Student: How does a binder grip a surface rich in methionine and histidine? One offers flexible, greasy sulfur side chains, the other polar rings that take part in hydrogen bonds. My target is the copper chaperone PCu(A)C from Hyphomicrobiales, and I start from a helical minibinder.

Target: MVAAFACFSLAGLAHAADVTLGDLEIAGAHIGATMPGAPVAGGYLTIRNHGETPDRLVSVSAPFAGMAEVHEMKMDGEVMKMRPVEGGLELPPGGEVVLDKGGYHLMFMHLHDAPEKGATAPVTLTFEKAGEVEVPFDVE

Starting binder: SVEEVVERVNAMVKRIRKLIKNGDYKEARRAILELLQYLIEAIRKAEKEGLSEAYITFLAENYPYMLYLLDKVEEALQ

Backbone model:
């Protein structure tokens, strides 16, 4: 049994989708499909904190956008509320935070160039404790 | 004016939500696509005219909301 586990496919866990920064794992990073000429785009990813201390996503930047923020979409009864996440997004130790269309997401505004479908676009994430990492986002 | 655009966006969102609630998914899809195009034009105009960041953010936030609703509508039409 030991030999079988040693030979399996960690190589098959191909590094294309996951980025590691210290104890943080960043997976599934992508930019949602946009209409031609759109001056805004949404960004989505999963952040897992494998460490024993909390961290916080404190800023986002990308060369294709004049501004990038973490926003939250939340339904309050029949009214949709959208707002920036003030002070950064908490990443609990041993926890996972999913950024998707119906909740937390990245908001890229004042786009200089629309990201092209099928390409990757670099996005820099800055964490309070782990530091800074550039993540390739798949453009849908 | 800014006020007129805000009122129009809010009215269009309200109409889209009603169409979805009533199960009028084909019309909802059409209305969402129209609003997405309107938002693109309104944001571009606001950027060109140097209008407030708060106004641009209001317009911009409606964009992912409409994409979220479009996903739900497309699922319902399959």
């Amino acid at each position: 049994m030991v030999a079988a586990f040693a030979c399996f496919s960690l190589a098959g866990l191909a590094h294309a989708a996951d980025v590691t920064l210290g104890d943080l794992e960043i997976a599934g990073a992508h930019i949602g499909a946009t209409m031609p000429g759109a001056p805004v785009a949404g960004g989505y990813l999963t952040i897992r904190n494998h460490g024993e201390t909390p961290d916080r996503l404190v800023s986002v930047s990308a060369p294709f956008a004049g501004m990038a923020e973490v926003h939250e979409m939340k339904m309050d009864g029949e009214v949709m509320k959208m707002r920036p996440v003030e002070g950064g997004l908490e990443l609990p130790p041993g926890g996972e935070v999913v950024l998707d269309k119906g909740g937390y997401h990245l908001m890229f505004m004042h786009l200089h160039d629309a990201p092209e479908k099928g390409a990757t676009a670099p996005v820099t994430l800055t964490f309070e404790k782990a530091g800074e990492v550039e993540v390739p986002f798949d453009v849908e | 004016s800014v006020e007129e655009v805000v009122e129009r966006v809010n009215a269009m969102v309200k109409r889209i939500r009603k169409l979805i609630k009533n199960g009028d998914y084909k019309e909802a899809r059409r209305a969402i696509l129209e609003l997405l195009q309107y938002l693109i034009e309104a944001i571009r105009k606001a950027e060109k005219e140097g209008l407030s960041e708060a106004y641009i953010t209001f317009l911009a936030e409606n964009y992912p909301y409409m994409l979220y609703l479009l996903d739900k509508v497309e699922e319902a039409l399959q």

Tutor: The site mixes both chemistries across its strands and loops, and the binder meets it mainly with its second and third helices. Every structure and binding effect here is a computed estimate that only experiments could confirm. Each design is compared with the incumbent, the best so far, and substitutions always refer to the binder.

Student: What is your best estimate of how T57M/D71I changes binding?

Tutor: It weakens greatly, by this estimate. Binder T57 only grazes target H71 and M109, while binder D71 forms a salt bridge with target K101. Isoleucine cannot pair with that charge, which may contribute, but the design has no reliable pose to examine.

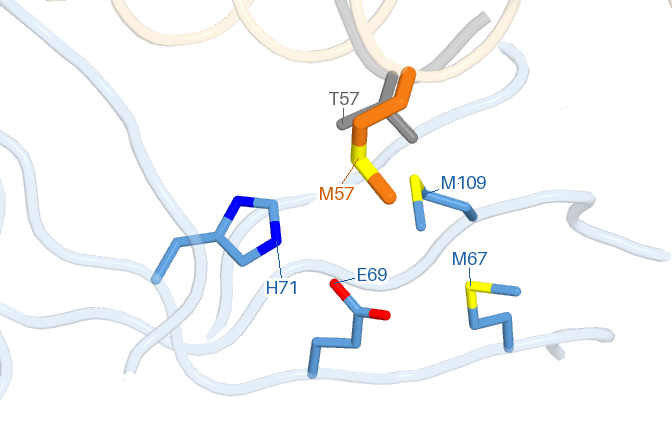
T57M near target M67, E69, H71 and M109, with the old side chain gray, the new one orange and target residues blue. Each close-up shows one of several predicted models, with close polar atoms joined by dashes; the discussion ignores those that don't recur across predictions.

Student: Would ordering R17E/R44E give me a better binder?

Tutor: No, a much worse one is predicted, with no dependable placement. Binder R17 and R44 hydrogen-bond to the backbone of target E78 and G37 respectively, and R44 also rests on target P39. Glutamate cannot donate those bonds, though either substitution could be responsible.

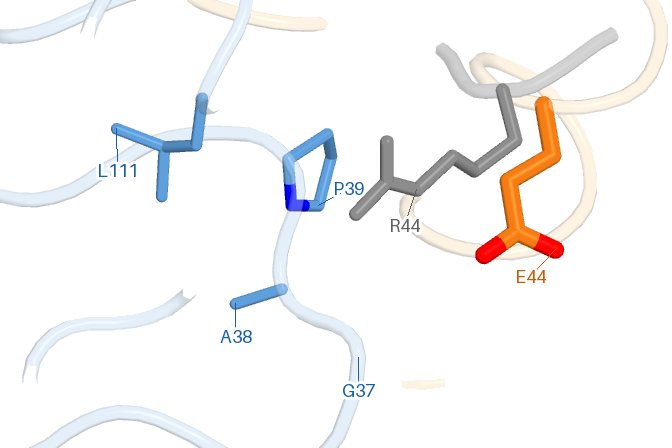
R44E beside target G37, A38 and P39.

Student: Imagine the incumbent with only E47D/Y63D. How would its affinity compare?

Tutor: Far lower, in the prediction. Binder E47 hydrogen-bonds to target H110, which the shorter aspartate scarcely reaches. Binder Y63 bonds to the backbone of target M35 and covers target A38 and V40; aspartate keeps only V40. A charge against that nonpolar patch is plausibly costly.

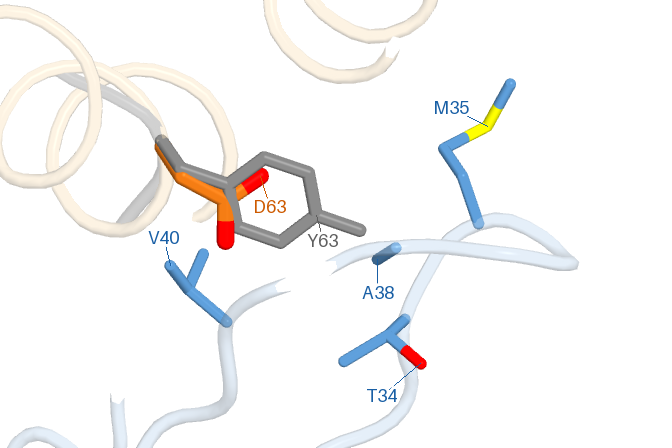
Y63D beside target M35, A38 and V40.

Student: How's binding affected by R44T/E61K/P64R/Y65F?

Tutor: Very negatively, as modelled, and the binder sits differently. Binder E61 had bonded to target H71, P64 had touched target M107, and Y65 had covered target M73 and M80. Now binder K61 lies on target M80, R64 brushes target M73 and M80, and T44 and F65 find no lasting partner. The new positive charges may suit this methionine-rich patch poorly.

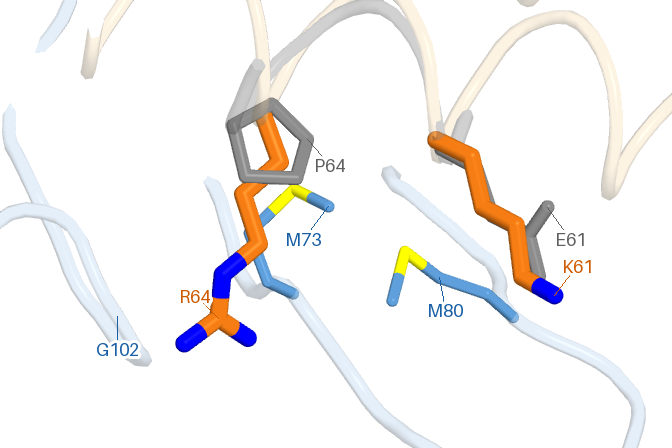
E61K and P64R near target M73, M80 and G102, with the old binder laid onto the new pose.

Student: Do you estimate that E47N/Y65N strengthens, weakens or preserves binding?

Tutor: It weakens sharply, by this estimate, and no convincing complex emerges. Asparagine is shorter than the glutamate that reaches target H110, and much smaller than the tyrosine lying on target M73 and M80. Methionine pairs well with aromatic rings, so losing the ring is a reasonable suspect.

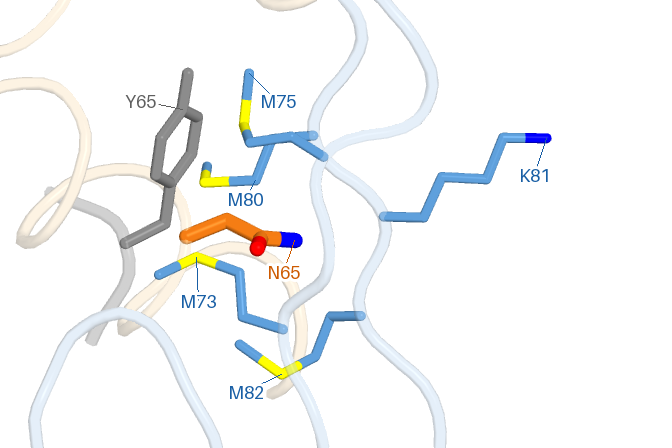
Y65N near target M73, M80 and M82.

Student: Would E47D/Y65F be a better binder to order?

Tutor: No, it is predicted to be worse. Binder F65 keeps the tyrosine's contacts with target M73 and M80, but D47 hardly meets target H110, and binder E53 stops lying against that histidine too. The visible loss is around H110, although the missing tyrosine hydroxyl could also matter.

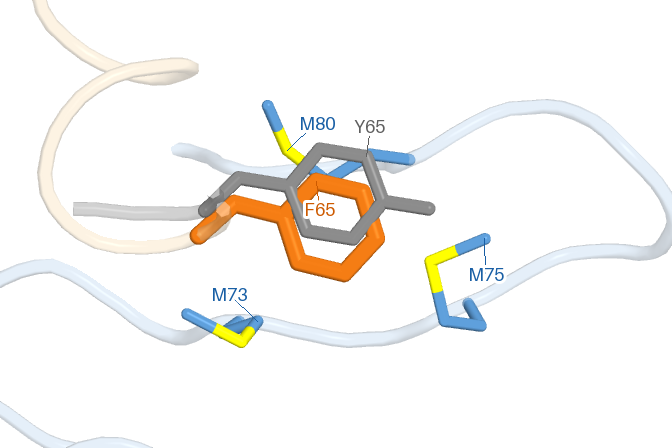
Y65F beside target M73, M75 and M80.

Student: Suppose the only differences are E47Q/E61A/Y63M/L67F. How does affinity compare?

Tutor: Much lower affinity is expected, without a trustworthy pose. Alanine cannot make binder E61's hydrogen bond to target H71, nor methionine Y63's to the target M35 backbone. Binder 47 also loses its charge beside target H110, and binder 67, which only skims target A33, grows bulkier. These effects cannot be separated.

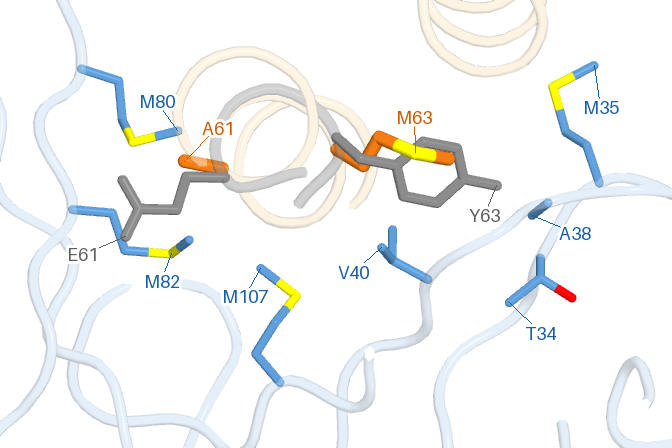
E61A and Y63M near target M35, A38, V40, M82 and M107.

Student: What does L36H/E47S/E53A/Y63K do to binding?

Tutor: It hurts badly, in the prediction, leaving the placement uncertain. Binder L36 and Y63 both meet target M35, and become polar or charged. Binder E47 and E53 both bond to target H110, and become short. Disturbing both ends of that region together probably costs too much.

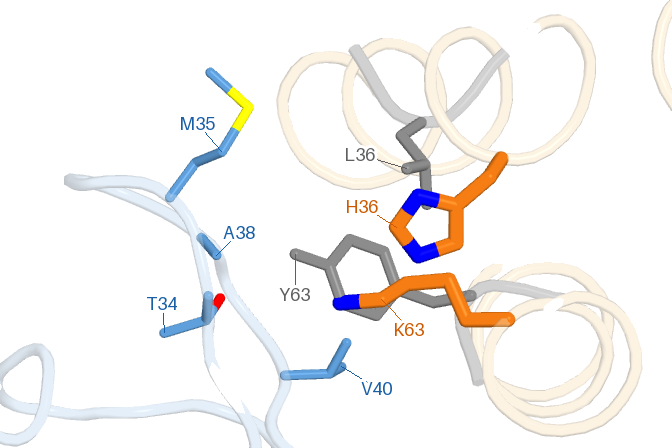
Y63K and L36H near target M35, A38 and V40.

Student: Your best estimate for I43Y/E47T/I56S/A60W?

Tutor: Binding weakens greatly, by this estimate. Binder I43 rests on target P39, E47 and I56 on target H110, and A60 on target M109. Large rings at 43 and 60 might crowd the interface while serine at 56 leaves a gap, but there is no credible pose to confirm it.

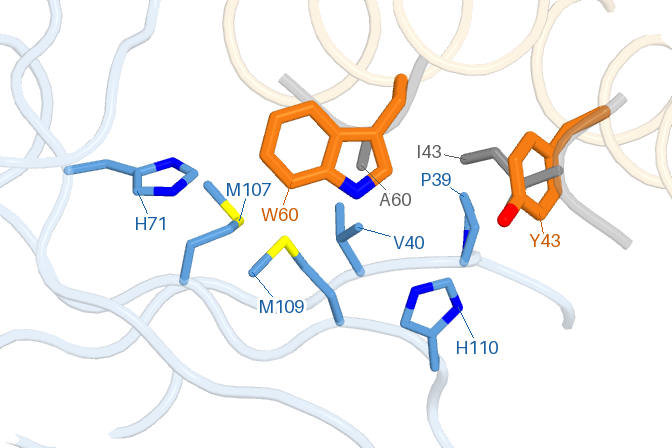
A60W and I43Y near target P39, V40, M109 and H110.

Student: Would I get a better binder by ordering R17F/E53I/Y63P/Y65G?

Tutor: No, a far worse one is expected, with no settled arrangement. Gone are the groups that bond binder R17 to target E78 and binder E53 to target H110, along with the rings against target M35, M73 and M80. Proline and glycine also tend to destabilize helices, so the third helix itself may suffer.

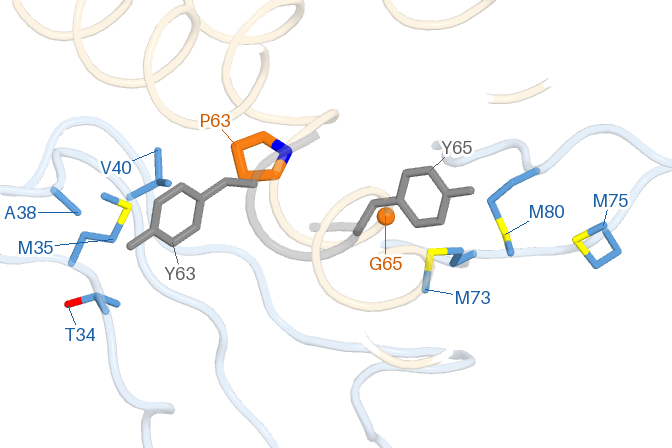
Y63P and Y65G near target M35, V40, M73 and M80.

Student: Picture the incumbent with just E61V/Y65L. Where does its affinity fall?

Tutor: Lower, as computed. Binder V61 touches target M107 but gives up glutamate's hydrogen bond to target H71 and contact with target M82. Binder L65 keeps target M80 but loses M73. Binder Y68 picks up target M80, while R17 loses its backbone bond. Nonpolar character alone apparently does not replace the original fit.

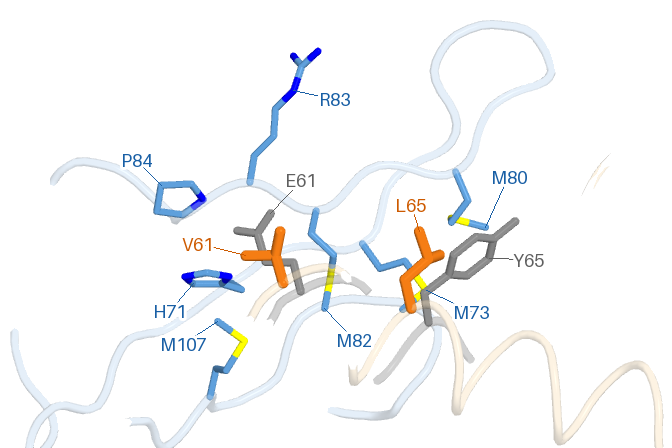
E61V and Y65L near target H71, M73, M80, M82 and M107.

Student: How's binding affected by I56Y/P64H?

Tutor: Very positively, in the prediction, and this becomes the incumbent. Binder I56 touched only target H110; tyrosine also covers target V40 and M109 and hydrogen-bonds to the H110 backbone. Binder P64 touched only target M107; histidine adds target K101 and H105 and a hydrogen bond to target Y44. Both rings combine broad contact with a polar group, which seems to suit this mixed surface. Removing a helical proline may help too, but neither substitution can take sole credit.

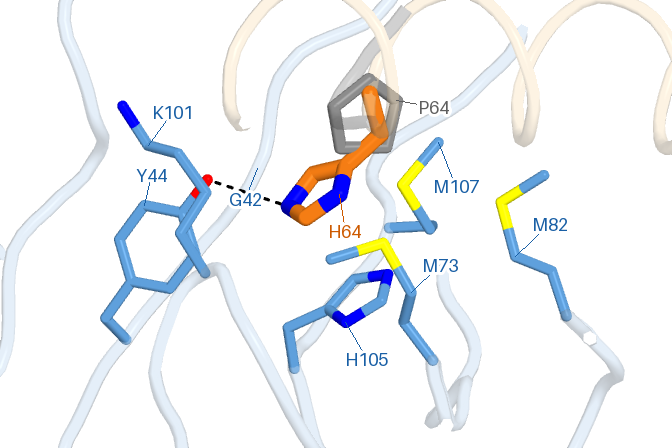
P64H among target Y44, K101, H105 and M107.

Student: From that incumbent, does L33Y/E41K/Y56I/H64P strengthen, weaken or preserve binding?

Tutor: It weakens, by this estimate. Binder I56 and P64 shrink back to touching target H110 and M107 respectively, losing the hydrogen bonds, and binder I43 loses target V40. Binder Y33 gains a contact with target M35, while position 41 stays clear of the target. This supports the value of the Y56 and H64 pair.

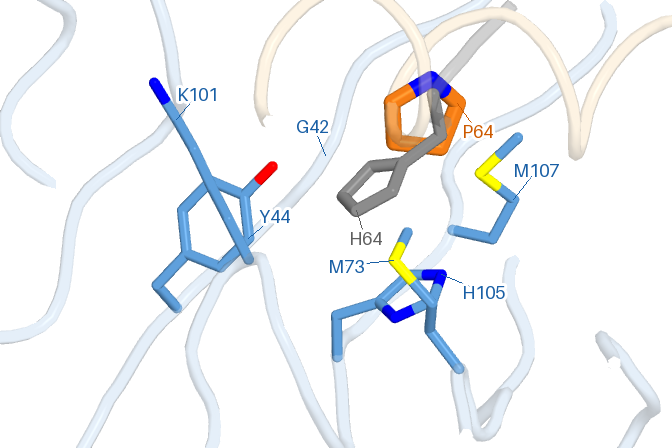
H64P among target Y44, K101, H105 and M107.

Student: Would ordering R17E/I43L/R44K/A54E improve on what I have now?

Tutor: Yes, a better binder is predicted, and it becomes the incumbent. The contacts don't explain why. Binder L43 meets target P39 and V40 as isoleucine did, and K44 still touches target G37 without arginine's hydrogen bond. Binder E17 loses the bond to target E78, E54 has no regular partner, and I40 loses target P39. Evidently the arginines' backbone bonds are dispensable here.

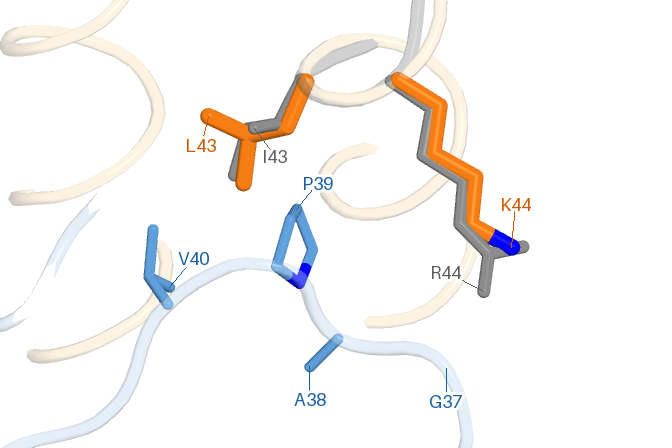
I43L and R44K beside target G37, P39 and V40.

Student: Imagine a version differing only by E17M/E47T. How would affinity compare?

Tutor: Comparable, as modelled, so the incumbent stays. Binder 17 is away from the target either way. Binder T47 loses the hydrogen bond to target H110 and barely reaches it. Earlier setbacks involving 47 all carried other substitutions, and this bond now looks optional, perhaps because binder Y56 also holds H110.

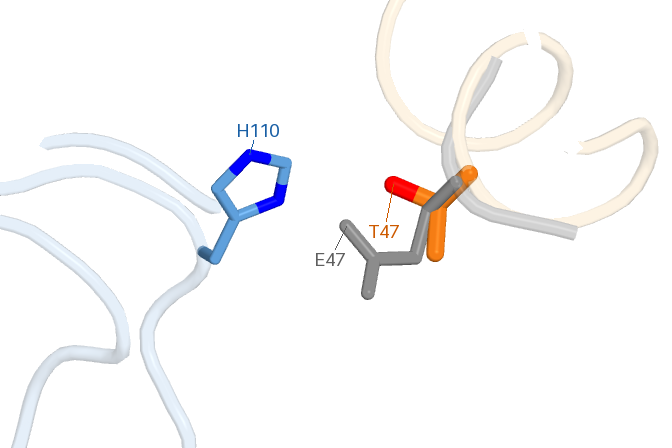
E47T beside target H110.

Student: How does binding respond to E47N/T57W?

Tutor: Negatively, in the prediction. Binder N47 keeps a hydrogen bond to target H110. Where threonine made only glancing contacts, binder W57 bonds to target H71 and lies against it and target M82, R83 and P84. However, binder E53 loses target M67. The bulky ring may disturb its neighbours; added contact does not guarantee improvement.

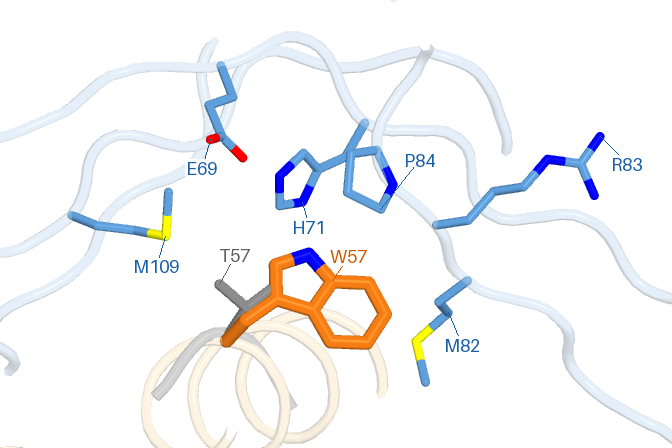
T57W near target H71, M82, R83 and P84.

Student: What do you estimate for A60R/E61R?

Tutor: Binding weakens greatly, by this estimate. Binder R60 keeps alanine's contact with target M109, adding a salt bridge to target E69 and a bond to target H71, and binder L67 and D71 gain contact with target K101. But binder R61 retains only target M82, losing glutamate's bonds to target H71 and the R83 backbone, and binder E53 lets go of target M67 and H110. The long arginines may displace the helix.

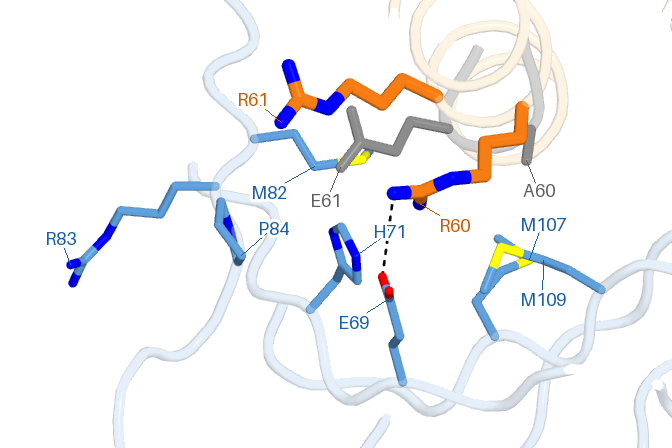
E61R and A60R near target E69, H71, M82, R83 and M109.

Student: Is I40L/K44R/Y56K/E61V a better binder to order?

Tutor: No, a worse one is predicted, in a different pose. Binder 40 leaves target M35 and A38, binder 44 leaves target G37, and K56 keeps none of tyrosine's contacts. Binder V61 lies against target V40, A41 and M107 instead of bonding to target H71. Losing the anchors at 56 and 61 may let the binder slide.

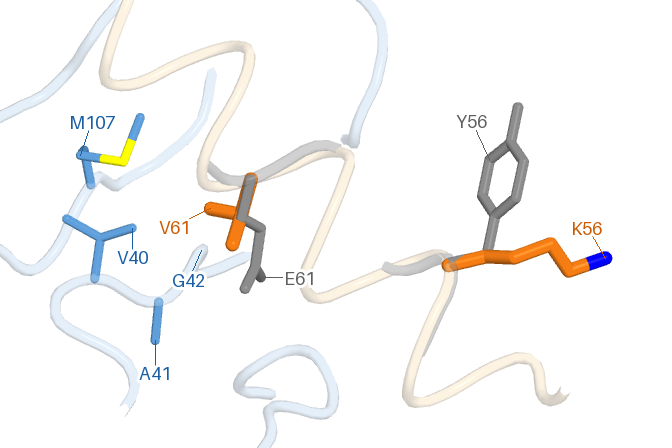
E61V and Y56K near target V40, A41 and M107, with the old binder laid onto the new pose.

Student: With Y65F/Y68Q as the only change, how would affinity compare?

Tutor: Lower, as computed. Binder F65 keeps target M73, M80 and M82. Binder Q68 keeps target M73 and K101 but loses the tyrosine's contact with target G102. The lost ring at 68 may matter, yet every design containing Y65F has fared worse, so that hydroxyl remains a suspect.

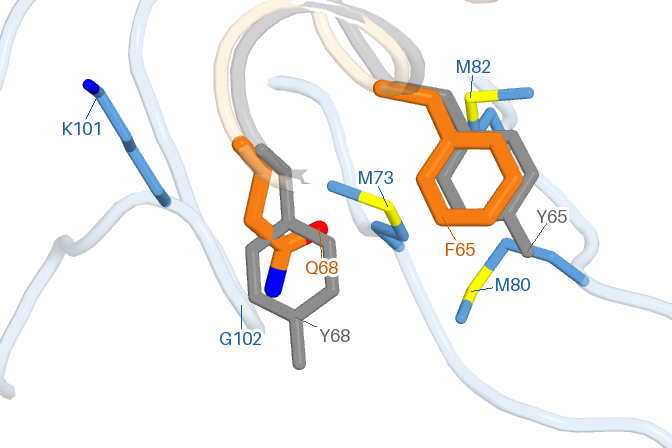
Y65F and Y68Q near target M73, M80, M82, K101 and G102.

Student: Which design comes out best, and what does this target want?

Tutor: The best carries R17E/I43L/R44K/A54E/I56Y/P64H. Its interface is modelled with confidence, and it is predicted to bind far better than the start.

Final binder: SVEEVVERVNAMVKRIEKLIKNGDYKEARRAILELLQYLIEALKKAEKEGLSEEYYTFLAENYHYMLYLLDKVEEALQ

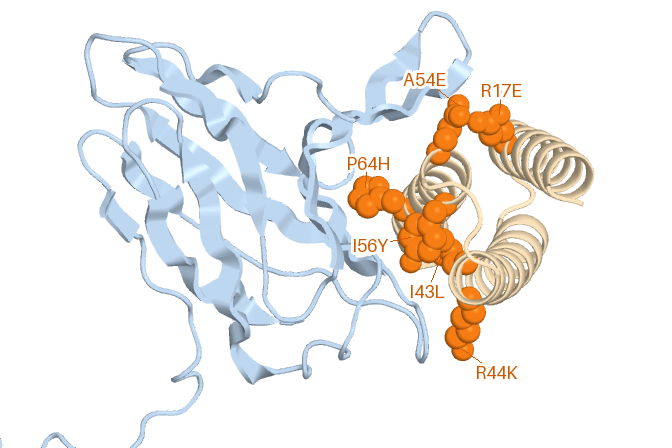
The whole final complex, with the target pale blue, the binder pale orange and side chains that differ from the start as orange spheres.

Tutor: The predictions favor rings that can both cover the surface and hydrogen-bond, above all binder Y56 at target V40, M109 and H110 together with binder H64 at target Y44, H105 and M107. They also favor keeping binder Y63 by the target M35 loop, and Y65 and Y68 over the patch around target M73.

The favored polar anchors are binder E53 at target H110, E61 at target H71, and probably D71 at target K101. Binder L36, I40 and L43 supply aliphatic contact along target M35 to V40, while A60 stays small against target M109. Binder 17 and 47 appear more forgiving in the improved design.

The predictions discourage bulky residues at binder 57 and 60, positive or nonpolar replacements for E61, and stripping away the interface rings, even when new contacts appear in exchange. Since substitutions always came in groups, each single-position preference remains an inference.